# Designing a minibinder for a response regulator domain

The target is a response regulatory domain-containing protein from Methylobacteriaceae; the sequence may cover just one domain.

Target sequence: MSDSRPLAILIAEADELVRMVTADMLEDVGFQTIEVRTAAEALAVLEGSIPVSILITGRGIVGDGVALAHLVHHRWPAVGIIVTSGAGSDLQEALPPGTRLLSKPYDFADLIHEVEAGLAQVQDEPSGAPVLPSGVPPHTGTEMGNGMGAVAAPTTEPDKT

Starting binder: QRKEELRRKFRSYLERKIRKRGLPPELLEEWAERLEPAVDFFAAADDVGDFSPADIILRYFAN

This is the structural model for those sequences.
Amino acid sequence: MSDSRPLAILIAEADELVRMVTADMLEDVGFQTIEVRTAAEALAVLEGSIPVSILITGRGIVGDGVALAHLVHHRWPAVGIIVTSGAGSDLQEALPPGTRLLSKPYDFADLIHEVEAGLAQVQDEPSGAPVLPSGVPPHTGTEMGNGMGAVAAPTTEPDKT
Amino acid sequence: QRKEELRRKFRSYLERKIRKRGLPPELLEEWAERLEPAVDFFAAADDVGDFSPADIILRYFAN
């Protein structure tokens, strides 16, 4: 069914303080997190059995966060990618398509918004709405149909308990 | 005075998390030193008392 297996947010951040705070705040609102320090550790988690929905990677991790984003985009295209950076928008062109950039300064609300956007981006299927074709075309007609078009299922059946 | 209150909040938060995660206690001093510019910046702001230490730390590393 539309079973949402427990999905983890993988946090790849070399700075132990930043990594701890990021995980703590995400866990406070109910997300499951896995913390790693390097690109190699992140890849090991992704090759393992724990399903990961979102990768949040600092640009400056050991192994290069931009390189990690490209590897993950290629090997696990269903994983949403958020790159955190102190630099401006020029980084976006070096990132894979669909990668979300969270530029400093940001706060908890910004982080959550990017995580939620990443989750919506990786889920093509609306929960409980198989009647209409999934994959609403990008911005054909109503803008509200894109990110939440599947909400158009008048009765979303909660099938996980 | 506001700086001392903010330092106390940071240290309390950091000590708790260091202990919970089994991290070396020496990290407290390292992290407190790294956060001193944030203490200076946020102590001047009227709304610093409205945020958790974690939120303040996150905002500081954003800039």

The site centers on a target helix bearing the hydrophobic residues L17, V18, M20, V21 and M25. Acidic D15, E16, D24, E27 and E35 border them, and the stretch from K104 to F108 lies alongside.

All structures and outcomes here are computed predictions, not laboratory measurements. Mutated positions belong to the three-helix binder, while residues written like M20 are the target's unless marked otherwise. Each trial starts from the running best, initially the starting binder, and its mutations carry forward only where stated.

## Trial 1

What follows from Y to R at position 13, K to I at 17 and R to K at 59? The tyrosine touches V21, the lysine M20 and D24, and the arginine D107.

Result: The calculation disfavors the set. Position 13 gains salt bridges to D24 and D28, isoleucine trades the lysine's D24 bridge for V21 packing, and position 59 adds P105. These contacts leave the setback unexplained.

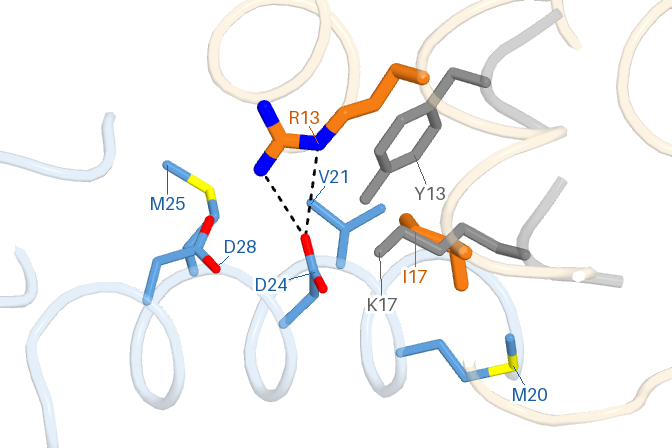
K to I at 17 and Y to R at 13 near V21, D24 and D28, with old side chains gray, new ones orange and target residues blue. These views use one predicted model apiece and draw its polar contacts as dashes; the text follows the consensus of the predictions, so the two can differ.

## Trial 2

What about R to L at position 21, W to V at 31 and D to L at 55? The arginine touches M20 and pairs with E35, the tryptophan covers E16, L17 and M20, and the aspartate hydrogen-bonds to F108's backbone.

Result: This is predicted to be very harmful, and no reliable binding arrangement emerges. Losing polar anchors and aromatic cover together may be responsible.

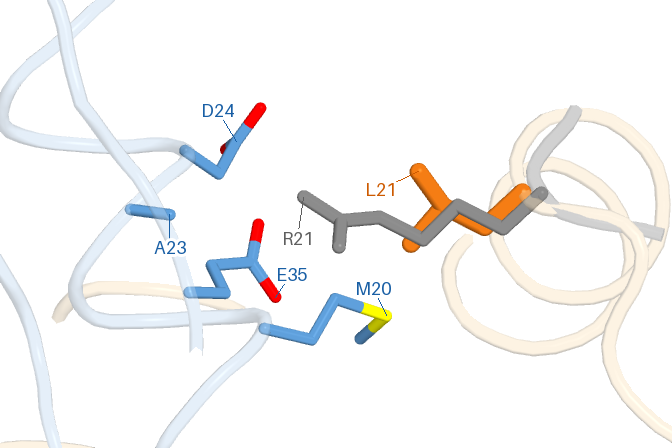
R to L at 21, overlaid on the earlier pose, near M20 and E35.

## Trial 3

How do Y to I at position 13, W to K at 31 and F to Q at 61 fare? Between them, these rings cover E16, L17, V18, M20 and V21.

Result: They are strongly disfavored, leaving the binder's placement uncertain. Removing three aromatics probably strips too much hydrophobic surface.

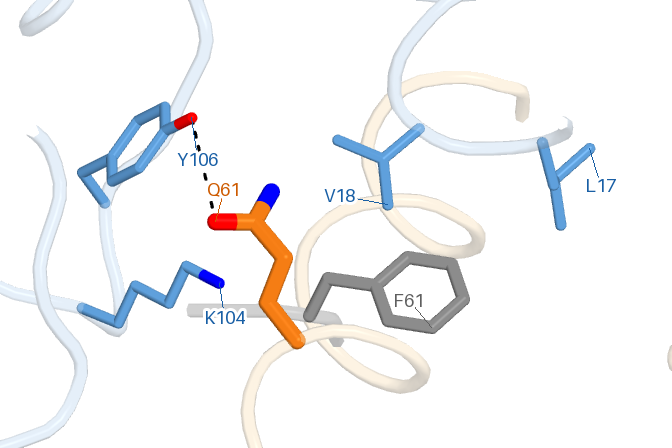
F to Q at 61 beside L17 and V18.

## Trial 4

What comes of Y to L at position 13, L to V at 58, R to H at 59 and A to M at 62? The original leucine nestles among V21, M25, Y106 and F108; the others touch V21, D107, K104 and Y106.

Result: The combination is predicted to be harmful. Methionine adds V18 and T84, and histidine shifts to P105, but position 13 disengages and valine loses M25 and F108. The lost packing plausibly outweighs the gains.

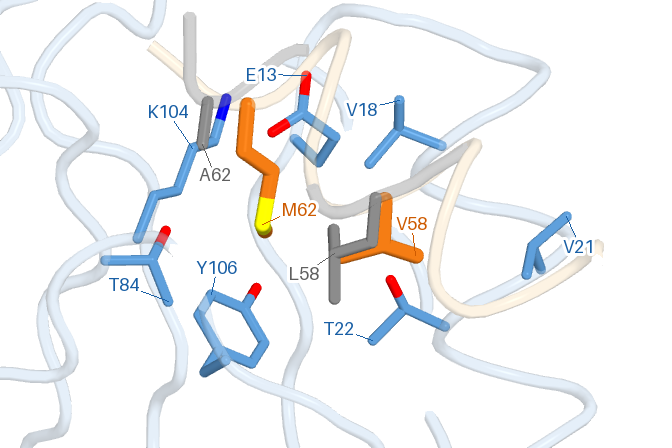
A to M at 62 and L to V at 58 near V18, V21 and Y106, with the old binder overlaid on the new pose.

## Trial 5

What happens with R to K at position 21, W to N at 31 and A to K at 54? The arginine meets M20 and E35, the tryptophan E16, L17 and M20, and the alanine M25.

Result: The calculation disfavors them. Both lysines form salt bridges, but asparagine keeps only L17, which binder I57 releases. Extra charge pairs apparently cannot replace that packing.

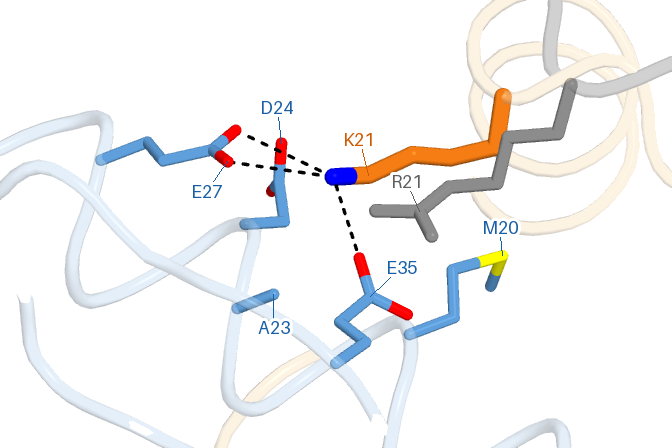
R to K at 21 near M20, E27 and E35.

## Trial 6

What about Y to W at position 13, L to P at 23, D to N at 55 and A to V at 62? In order, the originals touch V21, graze E16, bond to F108's backbone, and meet K104 and Y106.

Result: These are predicted to be harmless, without clear benefit. Valine only grazes K104, but tryptophan retains V21 and asparagine preserves the backbone bond, which may explain the tolerance.

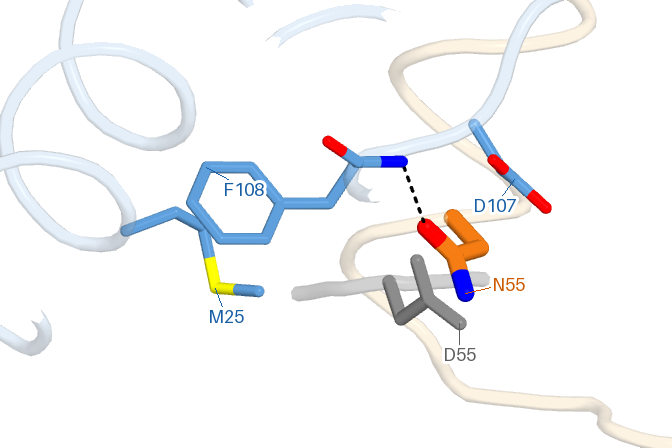
D to N at 55 beside D107 and F108.

## Trial 7

How do R to H at position 21, W to V at 31, R to N at 34 and L to N at 58 fare? The arginines pair with E35 and D15, while tryptophan and leucine cover much of the hydrophobic patch.

Result: The calculation strongly disfavors this variant and finds no dependable pose. Charge pairing and nonpolar packing probably both suffer.

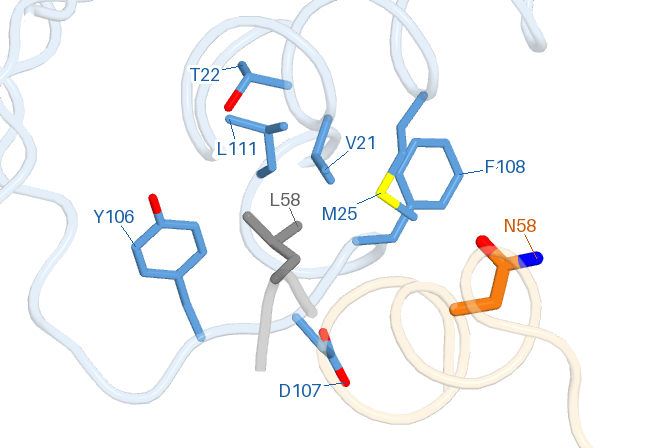
L to N at 58, overlaid on the earlier pose, near M25, Y106 and F108.

## Trial 8

What follows from K to Q at position 17, E to R at 33 and R to I at 59? The lysine touches M20 and pairs with D24, the glutamate has no steady partner, and the arginine rests against D107.

Result: The prediction is essentially unchanged. Glutamine hydrogen-bonds to D24 and isoleucine still meets D107, suggesting that neither position requires a positive charge.

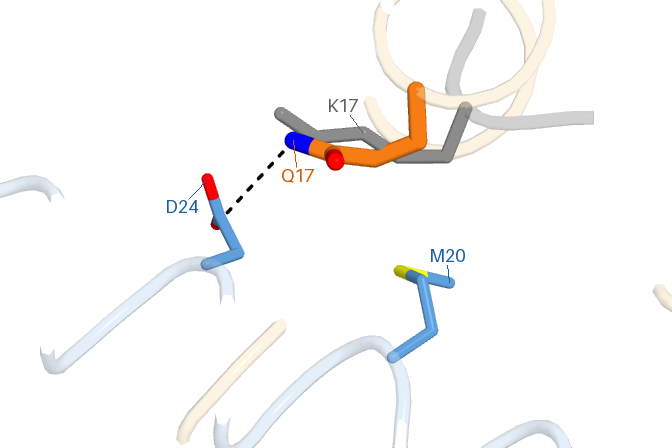
K to Q at 17 beside M20 and D24.

## Trial 9

What comes of L to M at position 23, L to F at 27, R to Y at 34 and D to E at 55? Both leucines graze E16, the arginine pairs with D15, and the aspartate bonds to F108's backbone.

Result: The set is predicted to be harmful. Tyrosine touches L17 and swaps the D15 salt bridge for a hydrogen bond, position 55 disengages, and binder F61 loses V18. Positions 23 and 27 seem to add nothing in compensation.

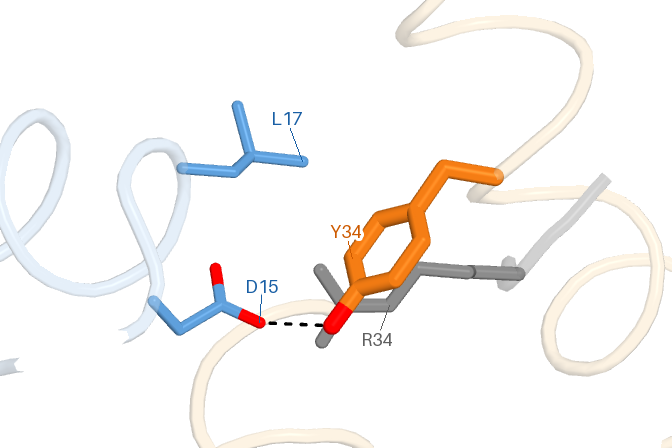
R to Y at 34 beside D15 and L17.

## Trial 10

What happens with L to W at position 14, L to S at 35 and F to D at 61? All three touch L17, the first only faintly, and the phenylalanine also meets V18.

Result: The calculation disfavors the trio. Tryptophan reaches L17, M20 and V21, but serine loses contact, and aspartate, despite a backbone bond to K104, sits near D15. Charge repulsion and lost packing are likely costs.

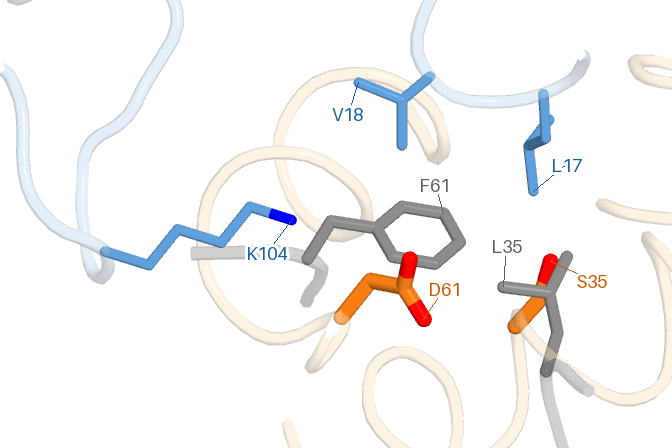
F to D at 61 and L to S at 35 near L17, V18 and K104.

## Trial 11

What about R to K at position 21, L to V at 23, A to M at 54 and R to Q at 59? In order, the originals meet M20 and E35, graze E16, touch M25 and touch D107.

Result: Together they are predicted to be harmful. Those contacts persist and methionine adds V21 and D24, so the cause is unclear.

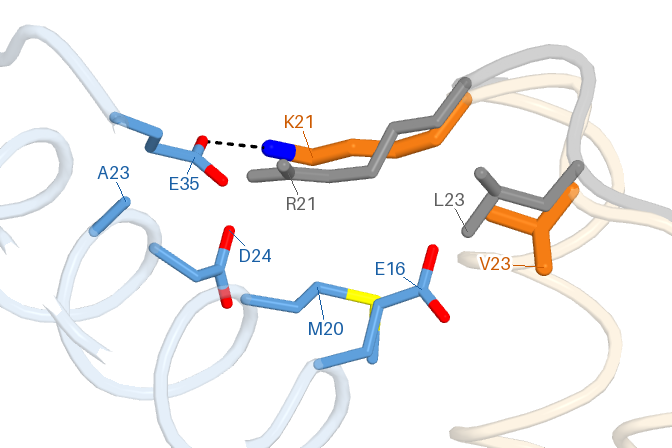
R to K at 21 and L to V at 23 near E16, M20 and E35.

## Trial 12

How do R to A at position 21, L to Q at 23, A to M at 54 and L to T at 58 fare? The arginine holds M20 and E35, position 23 grazes E16, and the others share M25, with 58 also reaching V21, Y106 and F108.

Result: They are strongly disfavored, with no trustworthy complex predicted. Shortening positions 21 and 58 may loosen both sides of the interface.

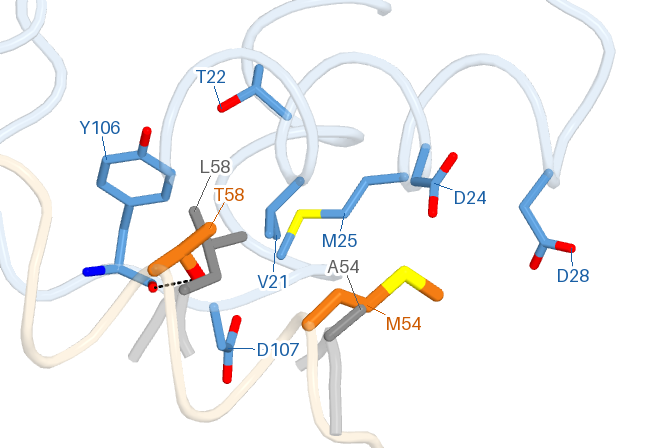
L to T at 58 and A to M at 54 near V21, M25 and Y106.

## Trial 13

What follows from Y to N at position 13, R to N at 21, D to Y at 55 and I to L at 57? Tyrosine and isoleucine share V21, isoleucine also touches L17, arginine pairs with E35, and aspartate bonds to F108's backbone.

Result: The predicted harm is large, and the pose is unresolved. Losing the E35 salt bridge is again one possible cause.

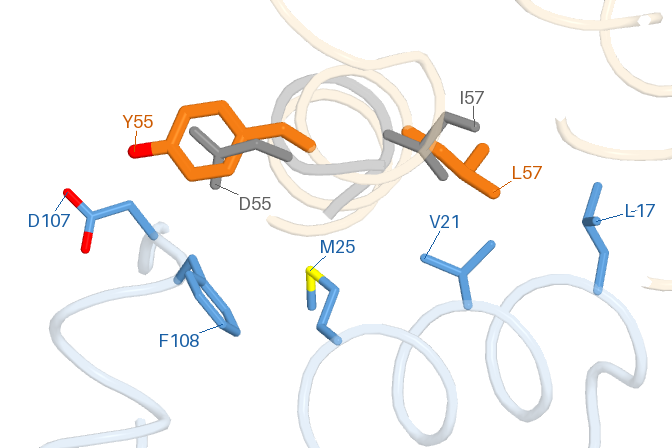
D to Y at 55 and I to L at 57 near L17, V21 and F108.

## Trial 14

What comes of K to L at position 17, I to L at 56 and F to A at 61? The lysine meets M20 and D24, the isoleucine has no steady partner, and the phenylalanine covers target L17 and V18.

Result: The calculation favors this set, and all three mutations enter the running best. Leucine at 17 lies against D24, position 56 stays uninvolved, and alanine grazes V18. Binder K20, L23 and R34 gain contacts with target E27, M20 and L17, respectively. A resettled interface may explain the benefit, though no mutation is tested alone.

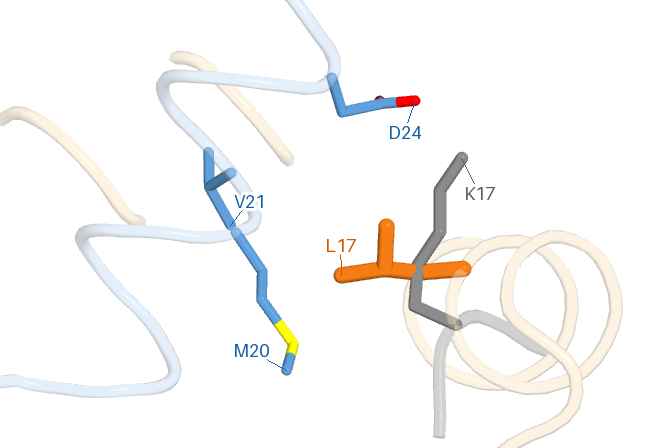
K to L at 17 near M20, V21 and D24.

## Trial 15

What happens with L to K at position 27, W to F at 31, A to G at 54 and D to E at 55? The leucine grazes E16, the tryptophan covers target E16, L17 and M20, and the alanine touches M25. The aspartate bonds to F108's backbone but lies near acidic D107.

Result: The combination is predicted to be helpful, and all four carry forward. Lysine pairs with E16, phenylalanine keeps the tryptophan's partners, glycine skims V21 and M25, and glutamate rests on M25. The new salt bridge and reduced repulsion from D107 may both contribute.

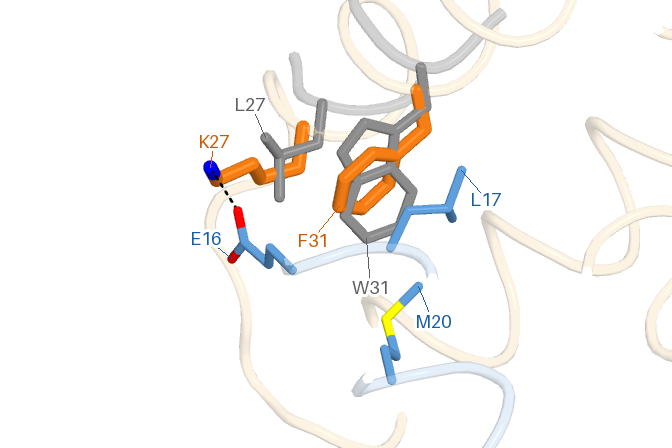
W to F at 31 and L to K at 27 beside target E16, L17 and M20.

## Trial 16

What about L to M at position 17, L to F at 23, E to P at 30 and A to E at 62? Position 17 covers M20, V21 and D24, position 23 grazes E16 and M20, and the glutamate lies near E16. The alanine touches V18 and Y106 and makes a backbone bond to K104.

Result: The calculation strongly disfavors them. Phenylalanine packs against E16 and M20, but methionine loses V21, and neither 30 nor 62 holds a steady contact. Placing a charge in alanine's snug spot and proline in a helix are plausible costs.

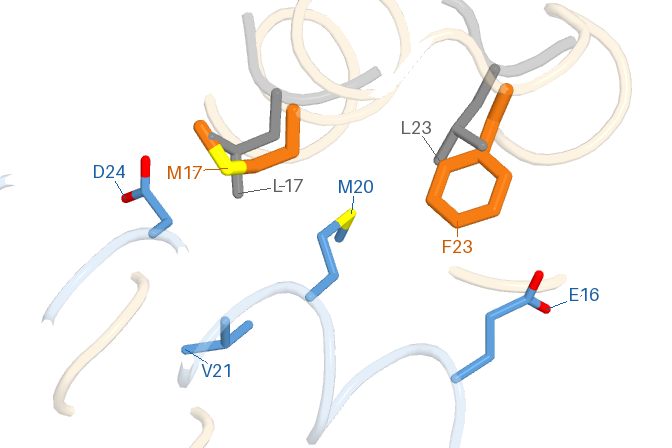
L to M at 17 and L to F at 23 near E16, M20 and V21.

## The overall best

The design from trial 15, which includes the mutations of trial 14, is strongly favored over the start, and its interface is confidently predicted.

Final binder: QRKEELRRKFRSYLERLIRKRGLPPEKLEEFAERLEPAVDFFAAADDVGDFSPGELILRYAAN

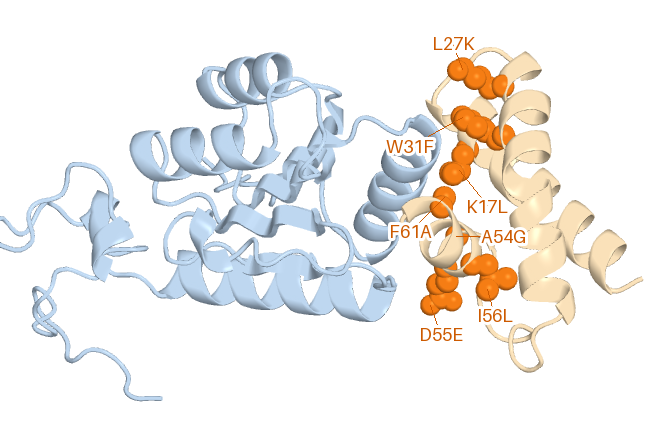
The final complex, with the target pale blue, the binder pale orange and side chains that differ from the start as orange spheres.

## What does this target want from a binder?

The predictions favor a hydrophobic center: an aromatic ring at position 31 over target L17 and M20, aliphatic side chains at 17, 35 and 57 along the same helix, and leucine at 58 against F108. Around it, they favor positive side chains at 20, 21, 27 and 34, paired with D24, E35, E16 and D15, respectively. Small residues suit positions 54, 61 and 62 in the best design.

The calculation disfavors every set that replaces arginine at 21, removes the ring at 31, shortens 58, enlarges 54, or puts an acid at 61 or 62. Because the mutations always come in groups, these preferences are inferences about individual positions.